The starting design is a 66-residue helical minibinder, modelled against a DUF3168 domain-containing protein from Pedobacter.

Target sequence, possibly one domain of the protein: MKTAFDIVKDVRGMINVPEVLNYIDGKIYPFVMPSNSSKQNITVSVLSANNDWMQEATVNIRIHSPNINGTLPDLKHYDLISKIICSLTDSQYRDTFHTEVIEPGRLYRDQDGSHVCVVQIDYYSIQNNYKNI

Starting binder: SEFEEMLENADSAAAIIRLSKKVAKIGKASKEFLWNLLKKIYHSPALTEKQKLELKDIVVEVMKNQ

Every structure and every effect on binding described here comes from computational prediction, and none has been measured.

The binder lays helix 3 across strands and loops of the target. Its W35 nestles among target Y93, T96, F97, H98, Y124, S125 and I126 and hydrogen bonds to the backbone of R94. One turn along, binder K39 lies against target M54 and Y124, hydrogen bonds to H98 and forms a salt bridge with E100.

At one end of this stretch, binder K31 and E32 rest on target Y93, with K31 also pairing with target D95. At the other, binder Y42 and H43 meet the target between N50 and E56. Binder L38, I41 and several helix 4 side chains cover target W53 and I126.

## Round 1: W35L+K39T

With W35L+K39T, computed binding goes down sharply, and the starting design remains the parent sequence. No reliable placement of the binder emerges. Leucine lacks tryptophan's broad ring and hydrogen bond donor, and threonine cannot form the salt bridge to target E100, so either loss could be responsible.

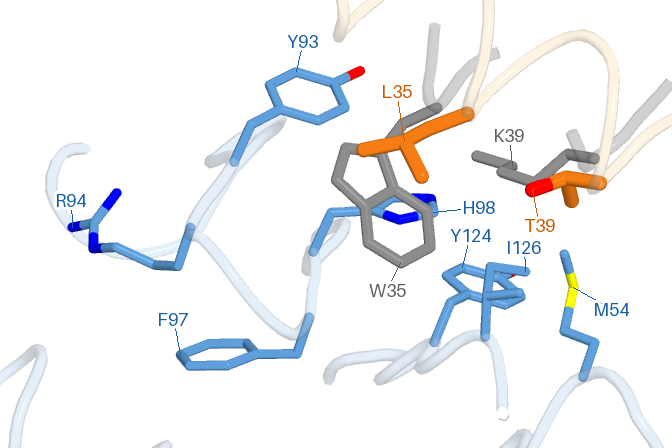
W35L+K39T near target Y93, H98 and Y124, with old side chains in gray, new ones in orange and target residues in blue. The close-ups each come from a single predicted structure, whose polar contacts are dashed; only those that persist from model to model count as bonds in the text.

## Round 2: K31Q+Y42K

K31Q+Y42K is predicted to be harmless but brings no gain, so it is not kept. Q31 trades the salt bridge with target D95 for a hydrogen bond and shifts from target Y93 to R94. K42 replaces tyrosine's hydrogen bonds to target N50 and D52 with a salt bridge to D52, while still lying along W53 and M54. Binder K56 loses touch with target I126. These gains and losses may cancel.

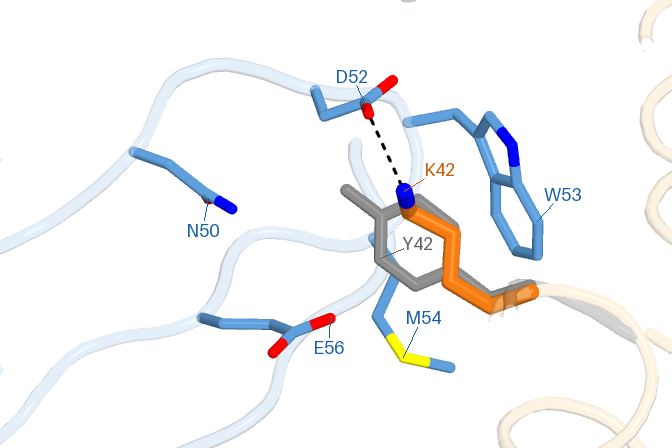
Y42K beside target N50, D52, W53 and M54.

## Round 3: K25E+F33I

K25E+F33I ranks higher and becomes the parent sequence. Neither position makes lasting contact with the target before or after, so the contacts do not explain the gain. An effect on the binder's own fold is possible.

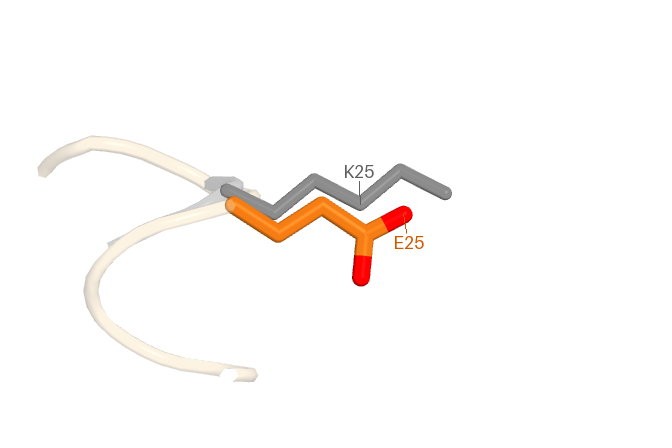
K25E, with no target residue near enough to draw.

## Round 4: Y42H+K56L

Y42H+K56L is predicted to be harmful and is dropped. H42 hydrogen bonds to target E56 instead of N50 and D52. L56 keeps target W53 and adds I126 and Y130, while binder D57 gains a hydrogen bond to target Y130 and a salt bridge to K131. The wider footprint may not make up for the bonds lost around target D52.

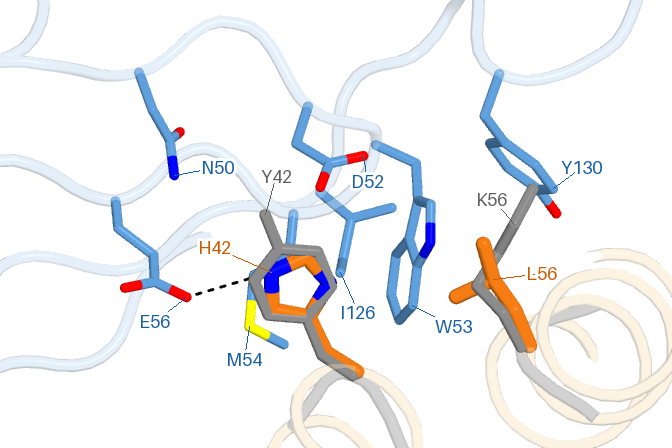
Y42H+K56L with target D52, W53, E56, I126 and Y130.

## Round 5: E32Q+Y42N

Computed binding goes down with E32Q+Y42N, and the parent sequence stays. Q32 rests on target Y93 as the glutamate does. N42 keeps target W53 and M54 and hydrogen bonds to E56, but loses N50 and D52. Although binder L38 now reaches target W53, the result again suggests a cost to giving up the bond to D52.

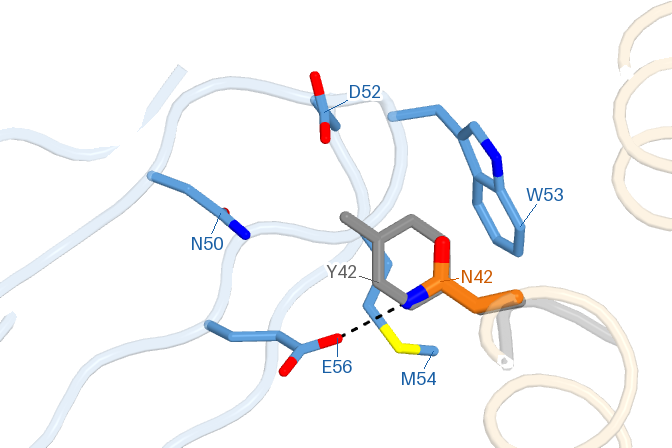
Y42N among target D52, W53, M54 and E56.

## Round 6: W35M+H43R

W35M+H43R is predicted to destabilize the complex and is set aside. M35 retains only target Y93, H98 and I126, without the backbone hydrogen bond, and binder K31 slips off Y93. R43 forms a salt bridge with target E56 and a hydrogen bond to Y124. Since those bonds look favorable, the poorly filled tryptophan site is the likelier cause.

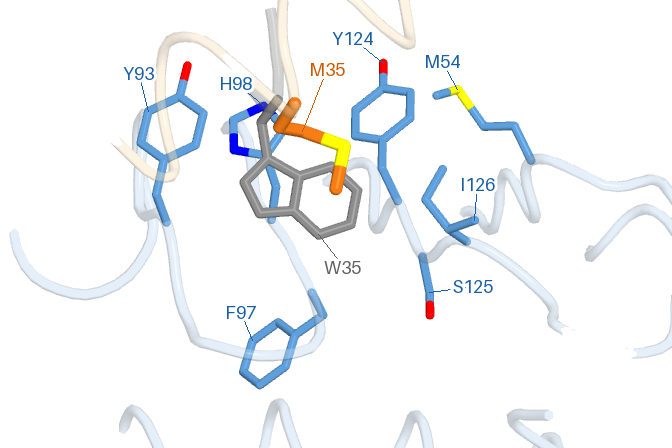
W35M among target Y93, F97, H98 and I126.

## Round 7: W35Q+Y42I

W35Q+Y42I ranks far lower than the parent sequence, which stands. The complex is too uncertain for new contacts to be read. Glutamine probably suits the largely aromatic site poorly, and isoleucine's side chain cannot hydrogen bond to target N50 or D52.

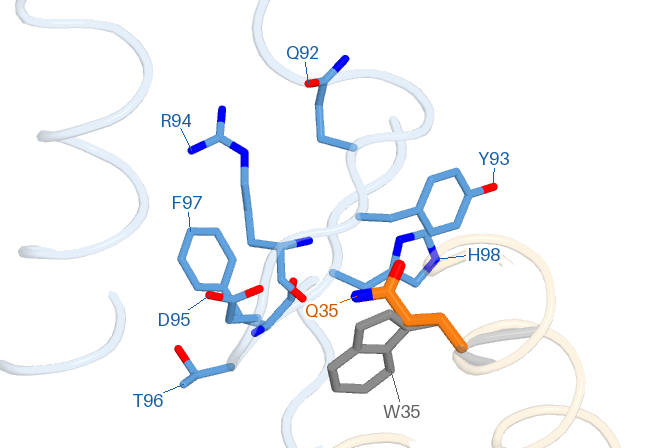
W35Q, laid onto the earlier design's pose, with target residues Q92 through H98.

## Round 8: E32D+L38R

E32D+L38R is predicted to be very harmful and is discarded. D32 still meets target Y93 and R38 still meets target I126, so the contacts offer no clear reason. Placing a charge against hydrophobic I126 may be costly, and aspartate may weaken the binder's helix.

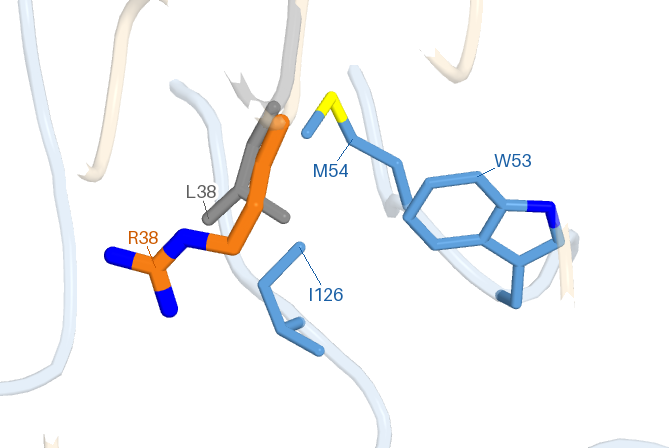
L38R near target W53, M54 and I126.

## Round 9: W35Q+K39W

For W35Q+K39W, computed binding goes down steeply, and neither change is kept. The binder has no dependable position on the target. As in round 1, both the ring at 35 and the charge at 39 are gone, and a tryptophan one turn away appears to be no substitute.

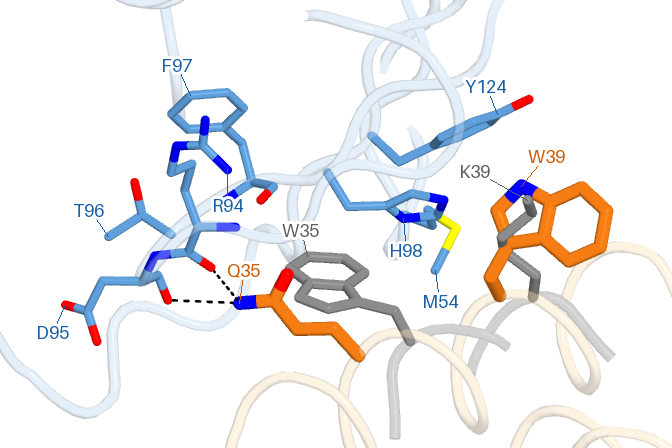
W35Q+K39W near target M54, F97, H98 and Y124.

## Round 10: A15S+S20T+H43F

A15S+S20T+H43F ranks about level with the parent sequence and does not replace it. Binder positions 15 and 20, in helix 2, have no steady partner on the target. F43 gives up histidine's hydrogen bond to target E56 and leans against E56 and Y124, while binder K39 loses target M54. That hydrogen bond seems replaceable.

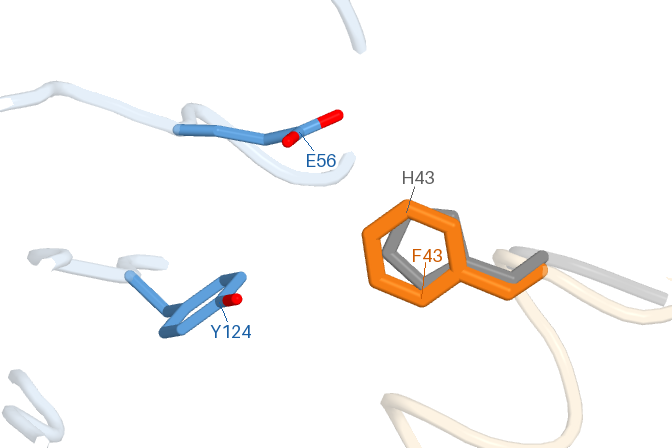
H43F beside target E56 and Y124.

## Round 11: N36G+H43D

N36G+H43D ranks lower and is not carried forward. G36 loses a glancing contact with target Y93, and D43 puts a negative charge beside target E56, where histidine makes a hydrogen bond. Repulsion is a plausible cause, though glycine may also loosen helix 3.

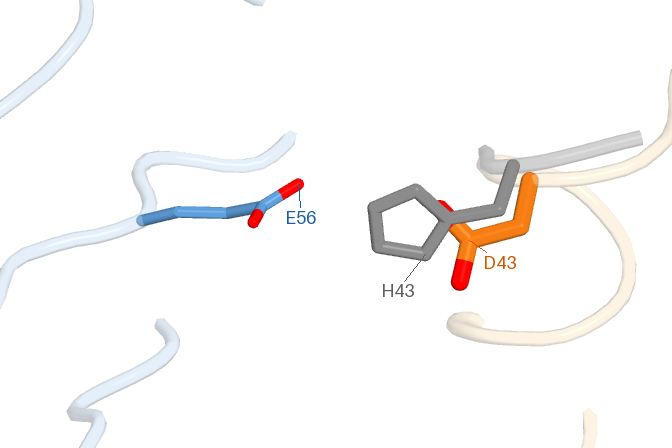
H43D next to target E56.

## Round 12: L38F+D57E

L38F+D57E leaves computed binding essentially unchanged, so the parent sequence holds. F38 sits against target I126 as leucine does, and neither acid at binder position 57 engages the target consistently. Taken with round 8, this suggests that position 38 accepts extra bulk if it is hydrophobic.

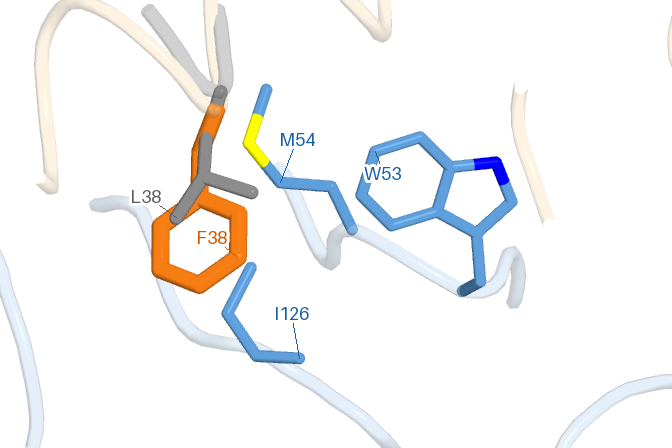
L38F near target W53, M54 and I126.

## Round 13: N36W+K39W

N36W+K39W is predicted to destabilize the complex severely and is dropped. W36 gains contact and a hydrogen bond with target Y93, but W39 keeps only target Y124, losing M54 and the bonds to H98 and E100. Binder E49 also ends up near the like charge of target D52. Losing lysine's network probably outweighs anything the new rings add.

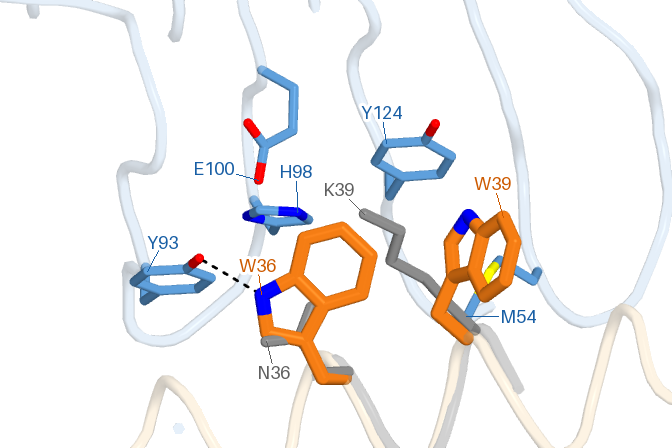
N36W+K39W with target Y93, H98, E100 and Y124.

## Round 14: A14E+Y42K+H43R

Computed binding goes up with A14E+Y42K+H43R, and all three changes enter the parent sequence. K42 forms a salt bridge with target D52 and stays against W53 and M54. R43 hydrogen bonds to target Y124 in place of histidine's bond to E56, and position 14 makes no regular target contact.

Positive charge plausibly suits this acidic part of the target. Still, Y42K and H43R each appear earlier in pairs that bring no gain, and no single change can take the credit.

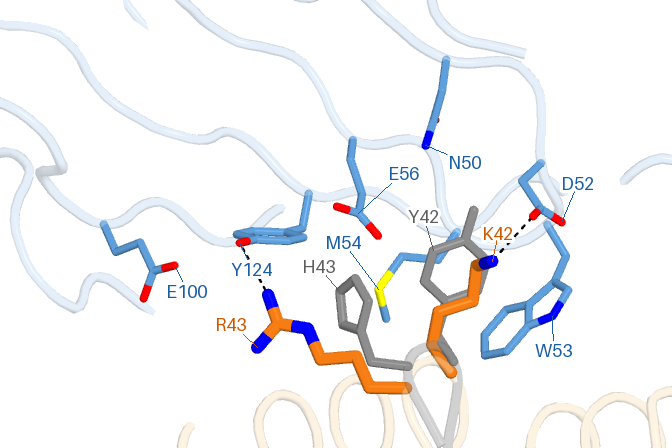
Y42K+H43R with target D52, W53, E56, E100 and Y124.

## Round 15: S20V+V60A+M63L

S20V+V60A+M63L is predicted to be harmless, with no advantage that would carry it forward. V20 stays off the interface, and L63 brushes target R94 as well as D95. The small A60 only grazes target I126, but binder K56 regains contact there, which may compensate.

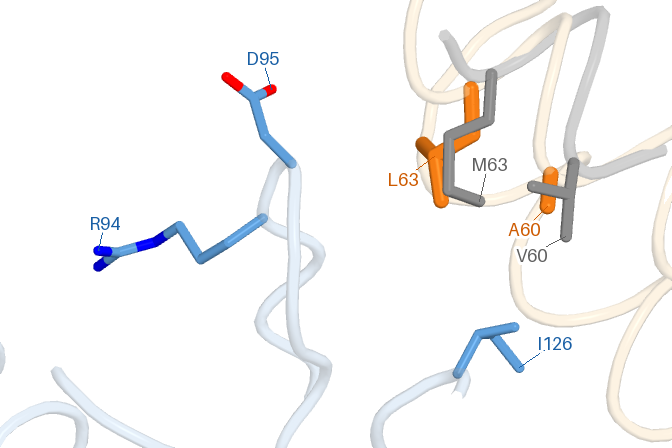
V60A+M63L near target R94, D95 and I126.

## Round 16: E8K+V59A

E8K+V59A is predicted to be helpful and gives a new parent sequence. Neither position holds a contact with the target, before or after. Binder K56 picks up target I126, but it also does so in round 15 without a gain, so the contacts leave this result unexplained.

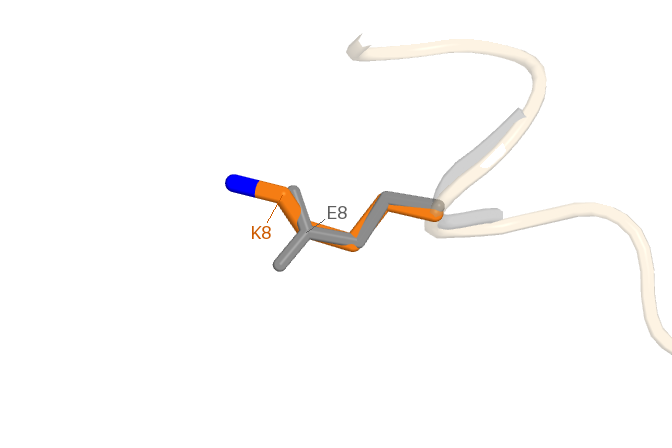
E8K, with no target residue close enough to show.

## Round 17: K42Y+M63F

K42Y+M63F ranks far lower, and the parent sequence is retained. Y42 recovers its hydrogen bonds to target N50 and D52 at the expense of the salt bridge, while F63 only skims target R94 and D95. The lost charge may matter, or phenylalanine may disturb the binder's own packing. With tyrosine and lysine designs ranking alike in round 2, the contacts do not account for so large a drop.

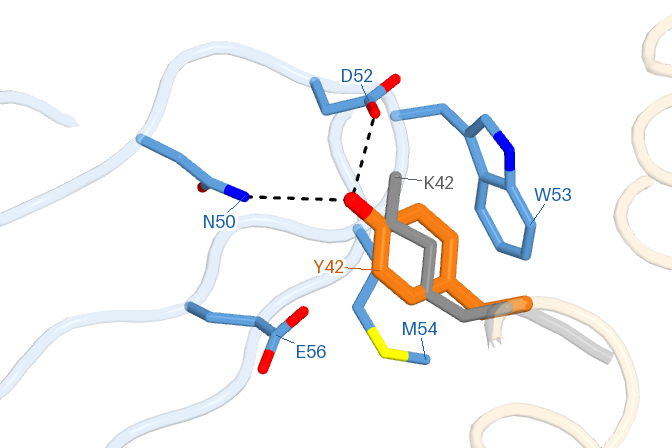
K42Y beside target N50, D52, W53 and M54.

## The final design

The best design is the one from round 16, which carries E8K+A14E+K25E+F33I+Y42K+H43R+V59A. It ranks far higher than the start, and its interface is predicted with confidence.

Final binder: SEFEEMLKNADSAEAIIRLSKKVAEIGKASKEILWNLLKKIKRSPALTEKQKLELKDIAVEVMKNQ

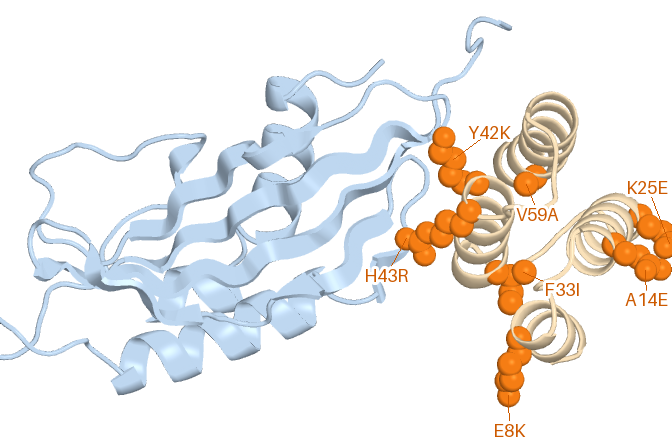
The whole final complex, with the target in pale blue, the binder in pale orange and side chains that differ from the start as orange spheres.

## What this target wants

The predictions favor a helix anchored by tryptophan at binder position 35, filling the site around target Y93, F97 and H98, and lysine at 39, reaching target H98 and E100. Every variant that replaces either ranks lower, though each carries a second change.

At binder position 42, they favor a side chain that covers target W53 and M54 while bonding to D52. Tyrosine and lysine both do this, and the best design pairs lysine with arginine at 43, a position that also tolerates histidine or phenylalanine. Leucine or phenylalanine at 38 suits target I126, with binder I41, L53, K56 and V60 completing the cover over target W53 and I126. Binder positions outside the interface also deserve attention, since two of the gains arise there.

The predictions argue against an acid facing target E56, a charge at binder position 38, and residues at 42 that cannot bond to target D52. Each of these cautions is inferred from combined changes, as is the broader one that new contacts at the rim do not make up for bonds lost along helix 3.